Our target is the large ribosomal subunit protein uL16, from Pseudomonadota: MLQPTRLKYRKQQKGRNTGIATRGNKVSFGEFGLKAVGRGRLTARQIEAARRAMTRHIKRGGRIWIRVFPDKPITEKPIQVRMGGGKGNVEYYIAEIKPGKVLYEMDGVPEELAREAFELAAAKLPIPTTFVVRQVGQ

Our starting binder is this nanobody: QVQLQESGGGLVQAGGSLRLSCVASGRTSTSTIDVWFRQAPGKERKFVAAILSNSTKYAESVKGRFTISRDNAKNTVHLQMNSLKPEDTAVYYCHSYDLLNNKNYWGKGTQVTVSS

Modelled complex:
Amino acid sequence: MLQPTRLKYRKQQKGRNTGIATRGNKVSFGEFGLKAVGRGRLTARQIEAARRAMTRHIKRGGRIWIRVFPDKPITEKPIQVRMGGGKGNVEYYIAEIKPGKVLYEMDGVPEELAREAFELAAAKLPIPTTFVVRQVGQ
Amino acid sequence: QVQLQESGGGLVQAGGSLRLSCVASGRTSTSTIDVWFRQAPGKERKFVAAILSNSTKYAESVKGRFTISRDNAKNTVHLQMNSLKPEDTAVYYCHSYDLLNNKNYWGKGTQVTVSS
């Protein structure tokens, strides 16, 4: 006896930050990278603070790439309609991060110095990270 | 104190180009994220393009046609708009978020009108 199975159109729940990074998950520009292990949000201020910490540590010794962009605006206060219809309602910017995303890259410095710089950067970030090295194919 | 002024808007035929500029006066920091938004009549304000340091981001609808750039020496952010379409018609606003001082600044907007 054939039972009709409802092959329903299944929607993924909206707003869930799930899965692992499938783009920007490999060191592509430098020799070393700082990769997200955790999931979360990075504010633009956190991204900049981490960059400044690394720059201060390596001084003029190498190059740093920022592999994340805080393109999501966040409004934390009620709308202020008198100030031009929402022009001033952005409070700050964030980037949503999946595990496996490369956050920063570096080259032009010894590996030990890169590890130290990335430790300083990780201290500014709200998610766990790991040190990675560029994978070179045979 | 910091004031943003857009310029370069106007009327242009479809397929044409415009270059918008946003000049910041009174700025003392270069640690900023600079963003172009646009708002069509009766619509929500939409993201167009952003720049932070040497990294850029674009809305999908403008990727390949628009280019954001920044001249730190002149405290100016540009939006080069090529291959313009009627759906690009909007008021374009520049926005600057100062990452050191945690302050947001907005321009007054410049009208871009793309005719068929």
């Amino acid at each position: 006896m054939l039972q009709p199975t409802r092959l329903k159109y299944r929607k993924q729940q909206k707003g869930r930050n799930t899965g692992i990074a499938t783009r920007g998950n490999k060191v592509s520009f430098g020799e070393f990278g700082l990769k997200a292990v955790g999931r979360g949000r990075l504010t633009a201020r956190q991204i900049e603070a981490a960059r400044r910490a690394m720059t201060r540590h390596i001084k003029r010794g190498g190059r740093i790439w920022i592999r994340v962009f805080p393109d999501k605006p966040i409004t934390e206060k009620p709308i202020q309609v008198r100030m031009g219809g929402g022009k001033g309602n952005v409070e700050y910017y964030i980037a949503e991060i999946k595990p496996g995303k490369v956050l920063y890259e570096m080259d032009g410095v010894p590996e030990e110095l890169a590890r130290e710089a990335f430790e300083l950067a990780a201290a500014k970030l709200p998610i766990p990270t790991t040190f990675v090295v560029r994978q070179v194919g045979q | 104190q910091v004031q943003l002024q857009e310029s370069g808007g106007g009327l242009v035929q479809a397929g044409g180009s415009l270059r918008l500029s946003c000049v910041a006066s009174g700025r003392t920091s270069t640690s900023t994220i600079d963003v172009w938004f646009r708002q069509a009549p009766g619509k929500e304000r939409k993201f167009v393009a952003a720049i932070l340091s040497n990294s850029t981001k674009y809305a999908e609808s403008v990727k390949g046609r628009f280019t954001i750039s920044r001249d730190n020496a002149k405290n100016t952010v540009h939006l080069q708009m090529n291959s313009l379409k009627p759906e690009d018609t909007a008021v374009y606003y520049c926005h600057s978020y100062d990452l050191l001082n945690n302050k947001n600044y907005w321009g007054k907007g410049t009208q871009v009108t793309v005719s068929s």

We number each chain sequentially, without an antibody scheme. The site on the target combines a helical stretch, including A44, R45, E48, R51 and R52, with strand and loop residues such as I66, F69, P70, D71, V90, E91 and Y93. At the outset, the binder's CDR1 reaches the target's E48, F69 and Y93, CDR2 lies over F69, and CDR3 stretches from the helix to V90. All the structures and outcomes here come from a prediction model, and real binding may differ.

We begin with N104M in CDR3, and predicted binding is improved. The asparagine hydrogen-bonds to the backbone of the target's V90 and E91, whereas methionine lies against V90 and Y93. The binder shifts, and its I33, V35 and W106 each lose a contact. Nonpolar contact here seems to be worth more than the hydrogen bonds. This mutant becomes the current lead.

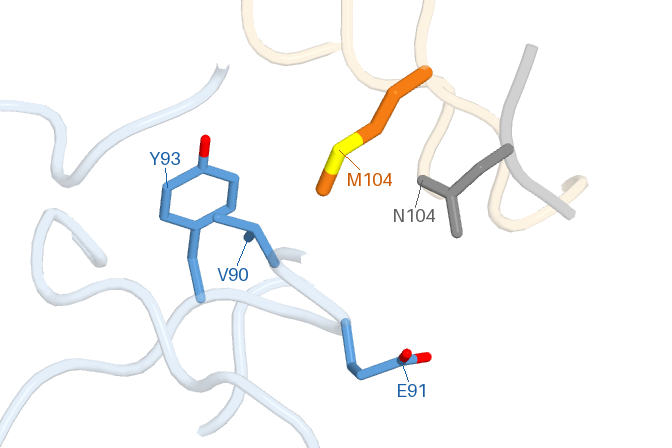
N104M beside the target's V90, E91 and Y93, with the old side chain gray, the new one orange and target residues blue. These views use one predicted model apiece and draw its polar contacts as dashes; the text counts only contacts that most of the models share.

With M104I, predicted binding is reduced. Isoleucine only grazes the target's V90 and gives up Y93. Both side chains are hydrophobic, so the likely difference is shape: methionine is long and flexible, while isoleucine branches close to the backbone. We keep methionine.

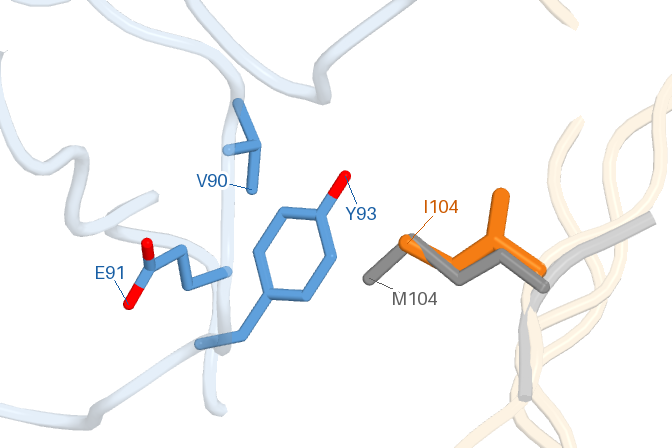
M104I with the target's V90, E91 and Y93.

Y97E, also in CDR3, reduces predicted binding. The tyrosine rests against the target's Y92 and Y93, but glutamate makes only glancing contact with them and with R45 and E91. A salt bridge to R45 is conceivable, yet none appears. The aromatic ring probably supplies a surface that glutamate cannot match.

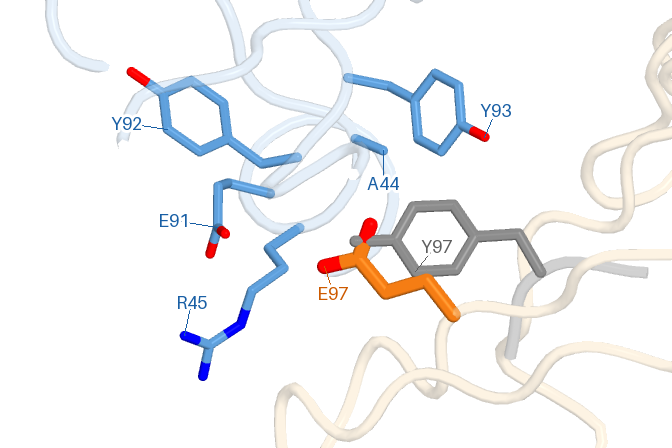
Y97E among the target's A44, R45, E91, Y92 and Y93.

Now take L52M/S53N/K57R in CDR2, for which predicted binding is improved. As the binder shifts, methionine retains leucine's contacts with the target's F69 and P70 and exchanges I66 for I47 and E48. Asparagine, where serine hardly reached the target, hydrogen-bonds to E48 and meets I66. Arginine stays on F69 but loses lysine's salt bridge to D71. The new links to the helix may explain the gain, though we cannot credit any one replacement. All three enter the current lead.

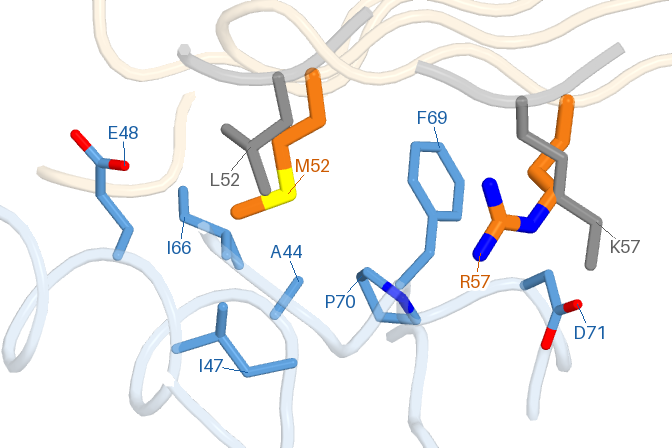
L52M and K57R with the target's I47, E48, I66, F69, P70 and D71.

For S31E/R57K/L99P, predicted binding is greatly reduced, and the model cannot place the binder with confidence. In the current lead, S31 of CDR1 hydrogen-bonds to the target's E48, while L99 of CDR3 covers A44, R45 and E48 and makes a backbone hydrogen bond to R45. Glutamate could repel E48, and proline constrains the loop and lacks an amide hydrogen. Either might contribute.

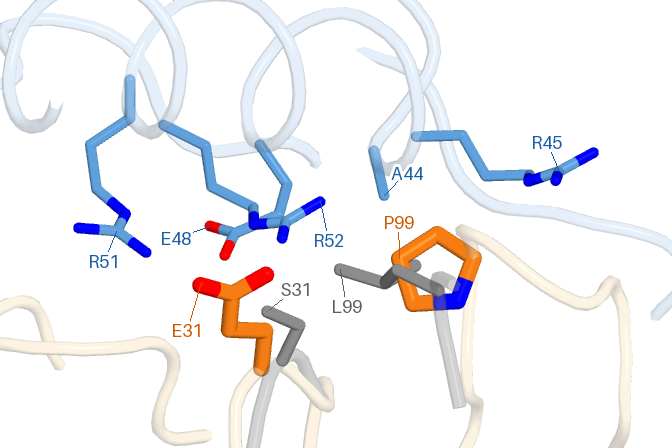
L99P and S31E laid onto the earlier design's pose, near the target's A44, R45 and E48.

N54G/N101R alters CDR2 and CDR3, and predicted binding is improved. Neither position touches the target steadily, before or after, although the binder's H95 gains contact with the target's V90. An effect on loop shape is possible, but the contacts do not really explain the result. Both replacements join the current lead.

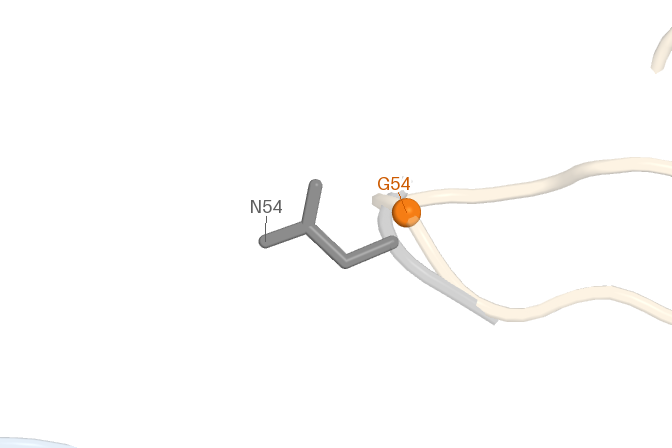
N54G, with the old binder laid onto the new pose and no target residue close enough to draw.

Predicted binding is sharply reduced by T30N/N53S/R57K. Position 30, in CDR1, has no steady contact either way. Serine preserves the hydrogen bond to the target's E48 but lets go of I66, and lysine restores the D71 salt bridge. Elsewhere, the binder's V35 and H95 lose the target's Y93 and V90, respectively. Notice that recovering a salt bridge does not ensure a better design.

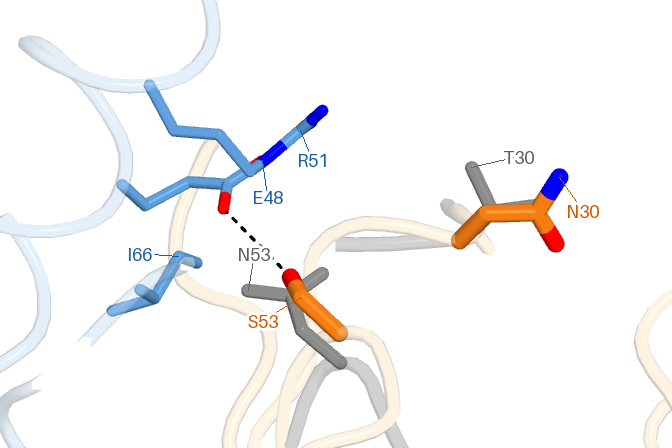
N53S and T30N with the target's E48, R51 and I66.

V35I/L99F leaves predicted binding much reduced. In CDR1, isoleucine meets the target's Y93 as valine does. Phenylalanine covers the same helix residues as leucine, but the backbone hydrogen bond to R45 disappears, and the binder's S31 loses its hold on E48. The bulkier ring may disturb the fit against the helix, though it is not tested alone.

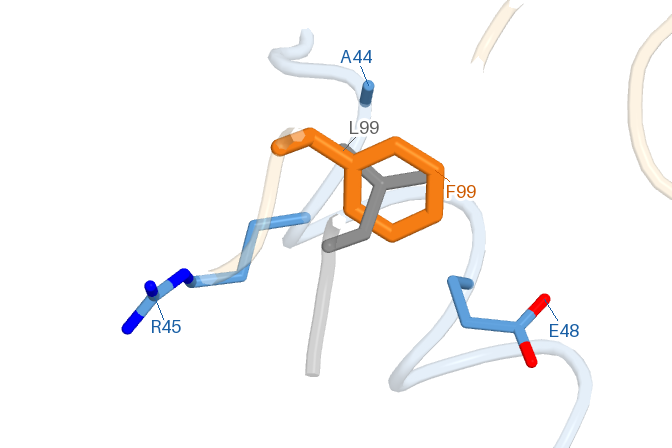
L99F against the target's A44, R45 and E48.

When we try H95F/L100Q/N102Q, all in CDR3, predicted binding is greatly reduced, and no reliable arrangement emerges. In the current lead, H95 touches the target's V90 and hydrogen-bonds to Y93, L100 leans on R52, and N102 on R45. Phenylalanine cannot make histidine's hydrogen bond, which is one possible cause among three replacements.

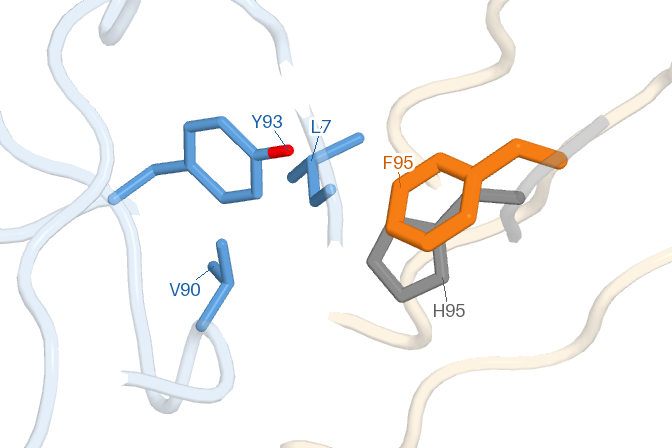
H95F with the target's L7, V90 and Y93.

M52V/M104N brings a large reduction in predicted binding. Valine still touches the target's F69 and P70 but falls short of I47 and E48. Asparagine recovers its backbone hydrogen bonds to V90 and E91, in place of methionine's packing, and the binder shifts. Both methionines go at once, but the result agrees with the earlier preference at 104.

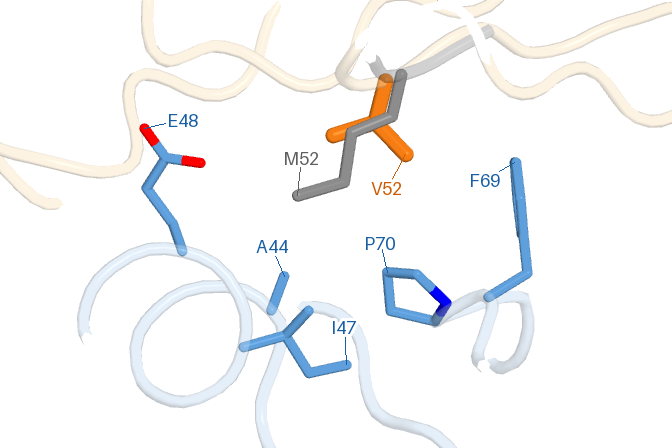
M52V with the target's A44, I47, E48, F69 and P70.

A50V, alone in CDR2, sharply reduces predicted binding. Valine contacts the target's F69 just as alanine does, but the binder's I33 loses F69 and its H95 loses V90. We can infer that space is tight here, and that extra bulk displaces neighboring contacts.

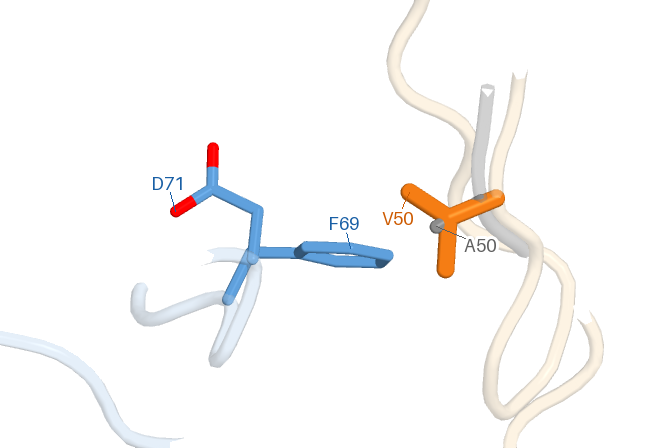
A50V beside the target's F69 and D71.

With T56F/R57Q/L99M, predicted binding is again much reduced. In CDR2, threonine only brushes the target's F69, whereas phenylalanine engages the N-terminal M1, L2 and Q3. Glutamine trades D71 for P4 and R6. Methionine keeps the backbone hydrogen bond to R45 but packs against it no longer. The binder shifts, and its V35 and H95 stop packing against the target's Y93. The new N-terminal contacts apparently do not compensate.

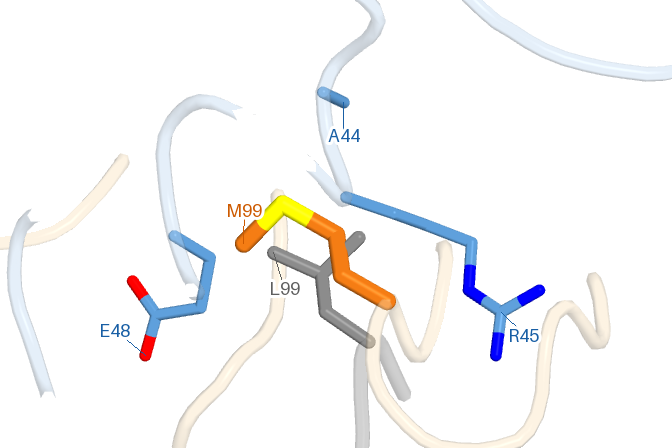
L99M with the target's A44, R45 and E48.

Next comes A50Q/N53R/T56K, and predicted binding is strongly reduced. Glutamine reaches the target's D71 as well as F69, while lysine, like threonine, hardly touches F69. Arginine forms a salt bridge with E48, but leaves I66 and approaches the positive R51. The binder shifts and loses the same neighboring contacts as with A50V, so crowding at 50 may contribute, alongside charge repulsion.

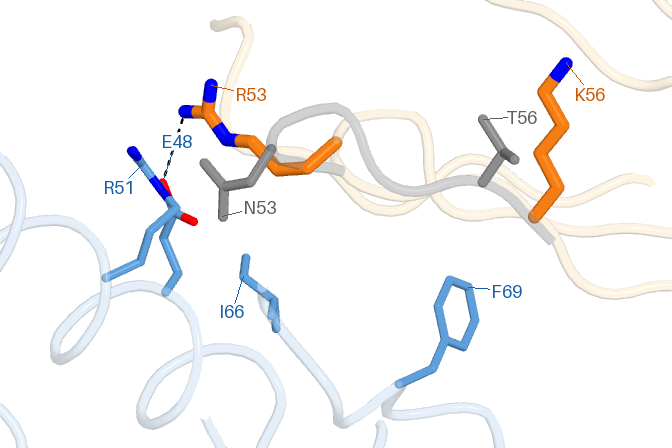
N53R and T56K with the target's E48, R51, I66 and F69.

S31D/L99M greatly reduces predicted binding, leaving the binder's placement uncertain. As with S31E, an acid replaces the serine that hydrogen-bonds to the target's E48, so repulsion is plausible. But both mutants also replace the binder's L99, and we cannot separate the effects.

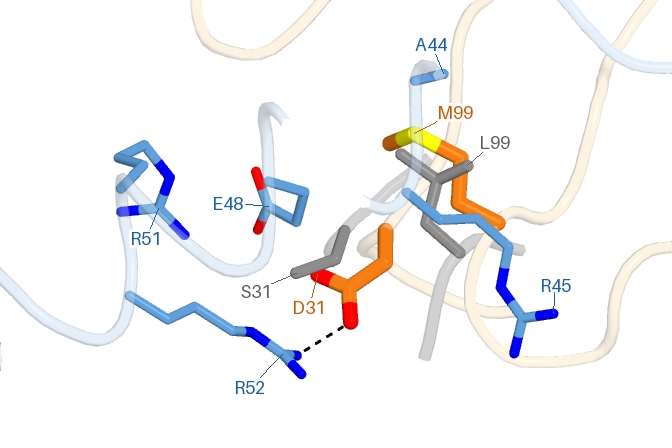
L99M and S31D near the target's A44, R45, E48, R51 and R52.

For S31G/N53H/N102R, the reduction in predicted binding is large. Glycine forfeits serine's hydrogen bond to the target's E48. Histidine hydrogen-bonds to both E48 and R51 but loses I66. Arginine remains against R45, now setting two positive charges side by side. These costs may outweigh histidine's added bond.

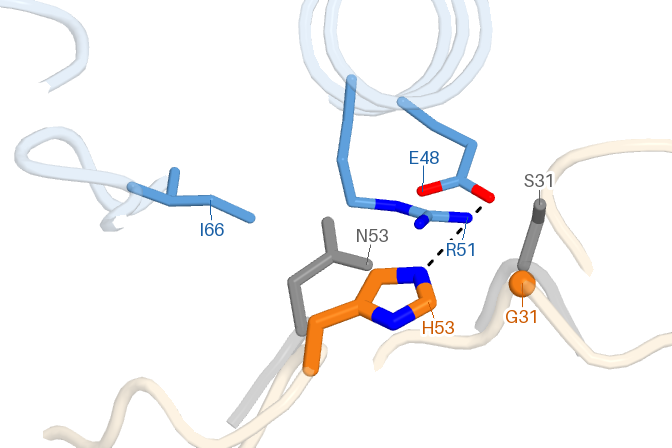
N53H and S31G near the target's E48, R51 and I66, with the old binder laid onto the new pose.

Under M52H, predicted binding is greatly reduced. Methionine spans the target's I47, E48, F69 and P70, while histidine holds only F69, and the binder's I33 and H95 also lose contacts. This single replacement suggests that a rigid, polar ring suits the gap between helix and loop less well than a flexible, nonpolar chain.

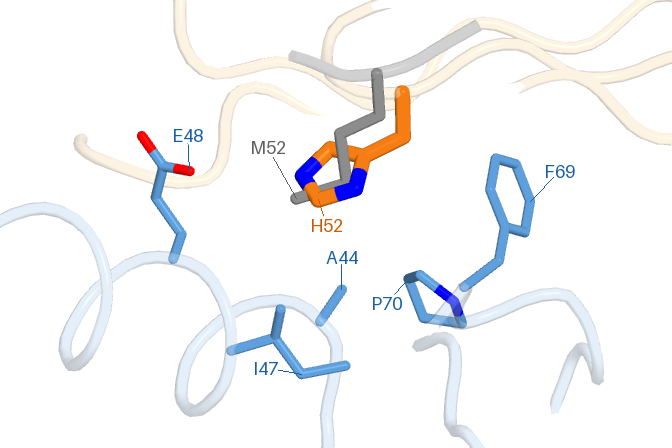
M52H among the target's A44, I47, E48, F69 and P70.

N53A/R57K/L100R also reduces predicted binding substantially. Alanine loses the hydrogen bond to the target's E48 and scarcely reaches I66. Lysine regains the D71 salt bridge. Arginine at 100 adds a backbone hydrogen bond to R45, but puts positive charge against R52, where leucine is neutral. The lost bond and the repulsion are both plausible causes.

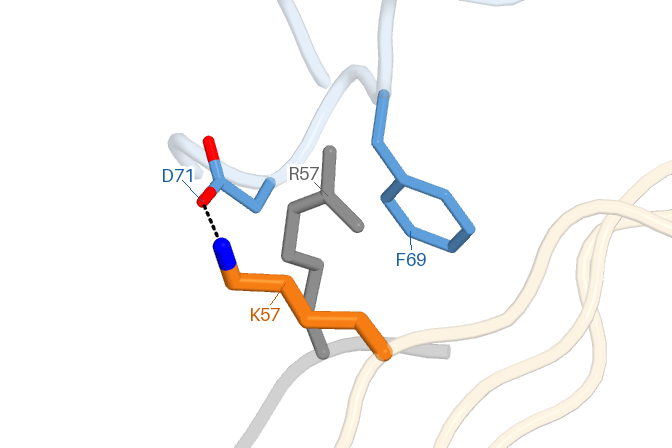
R57K beside the target's F69 and D71.

Our best design, then, carries L52M/S53N/N54G/K57R/N101R/N104M. Its predicted binding is greatly improved over the start, and its interface is modelled with confidence. Here is its sequence: QVQLQESGGGLVQAGGSLRLSCVASGRTSTSTIDVWFRQAPGKERKFVAAIMNGSTRYAESVKGRFTISRDNAKNTVHLQMNSLKPEDTAVYYCHSYDLLRNKMYWGKGTQVTVSS

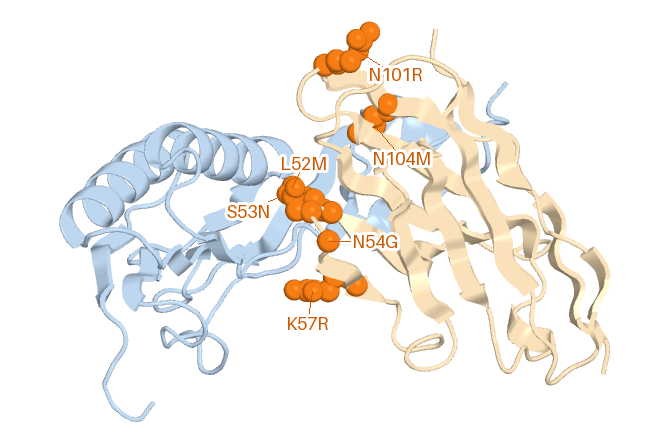
The final complex, with the target pale blue, the binder pale orange and side chains that differ from the start as orange spheres.

So what does this target want? The clearest evidence comes from single replacements. The predictions favor methionine at binder position 52, bridging the target's helix and F69, and at 104, against V90. They favor a small alanine at 50, beside F69, and an aromatic tyrosine at 97, against Y93.

More tentatively, from combined replacements, they favor neutral hydrogen-bonding side chains at binder positions 31 and 53, serine and asparagine, facing the target's E48. They also favor histidine at 95, bonded to the target's Y93, leucine at 99 on the helix, and arginine at 57 against F69. The binder's G54 and R101 help as a pair, for unclear reasons.

The predictions argue against bulk at binder position 50, a short or polar side chain at 52, isoleucine at 104 and glutamate at 97. They also suggest avoiding acids near the target's E48 and positive charges beside its R45, R51 and R52. Throughout, an added salt bridge or hydrogen bond is no assurance of better predicted binding when the surrounding fit suffers.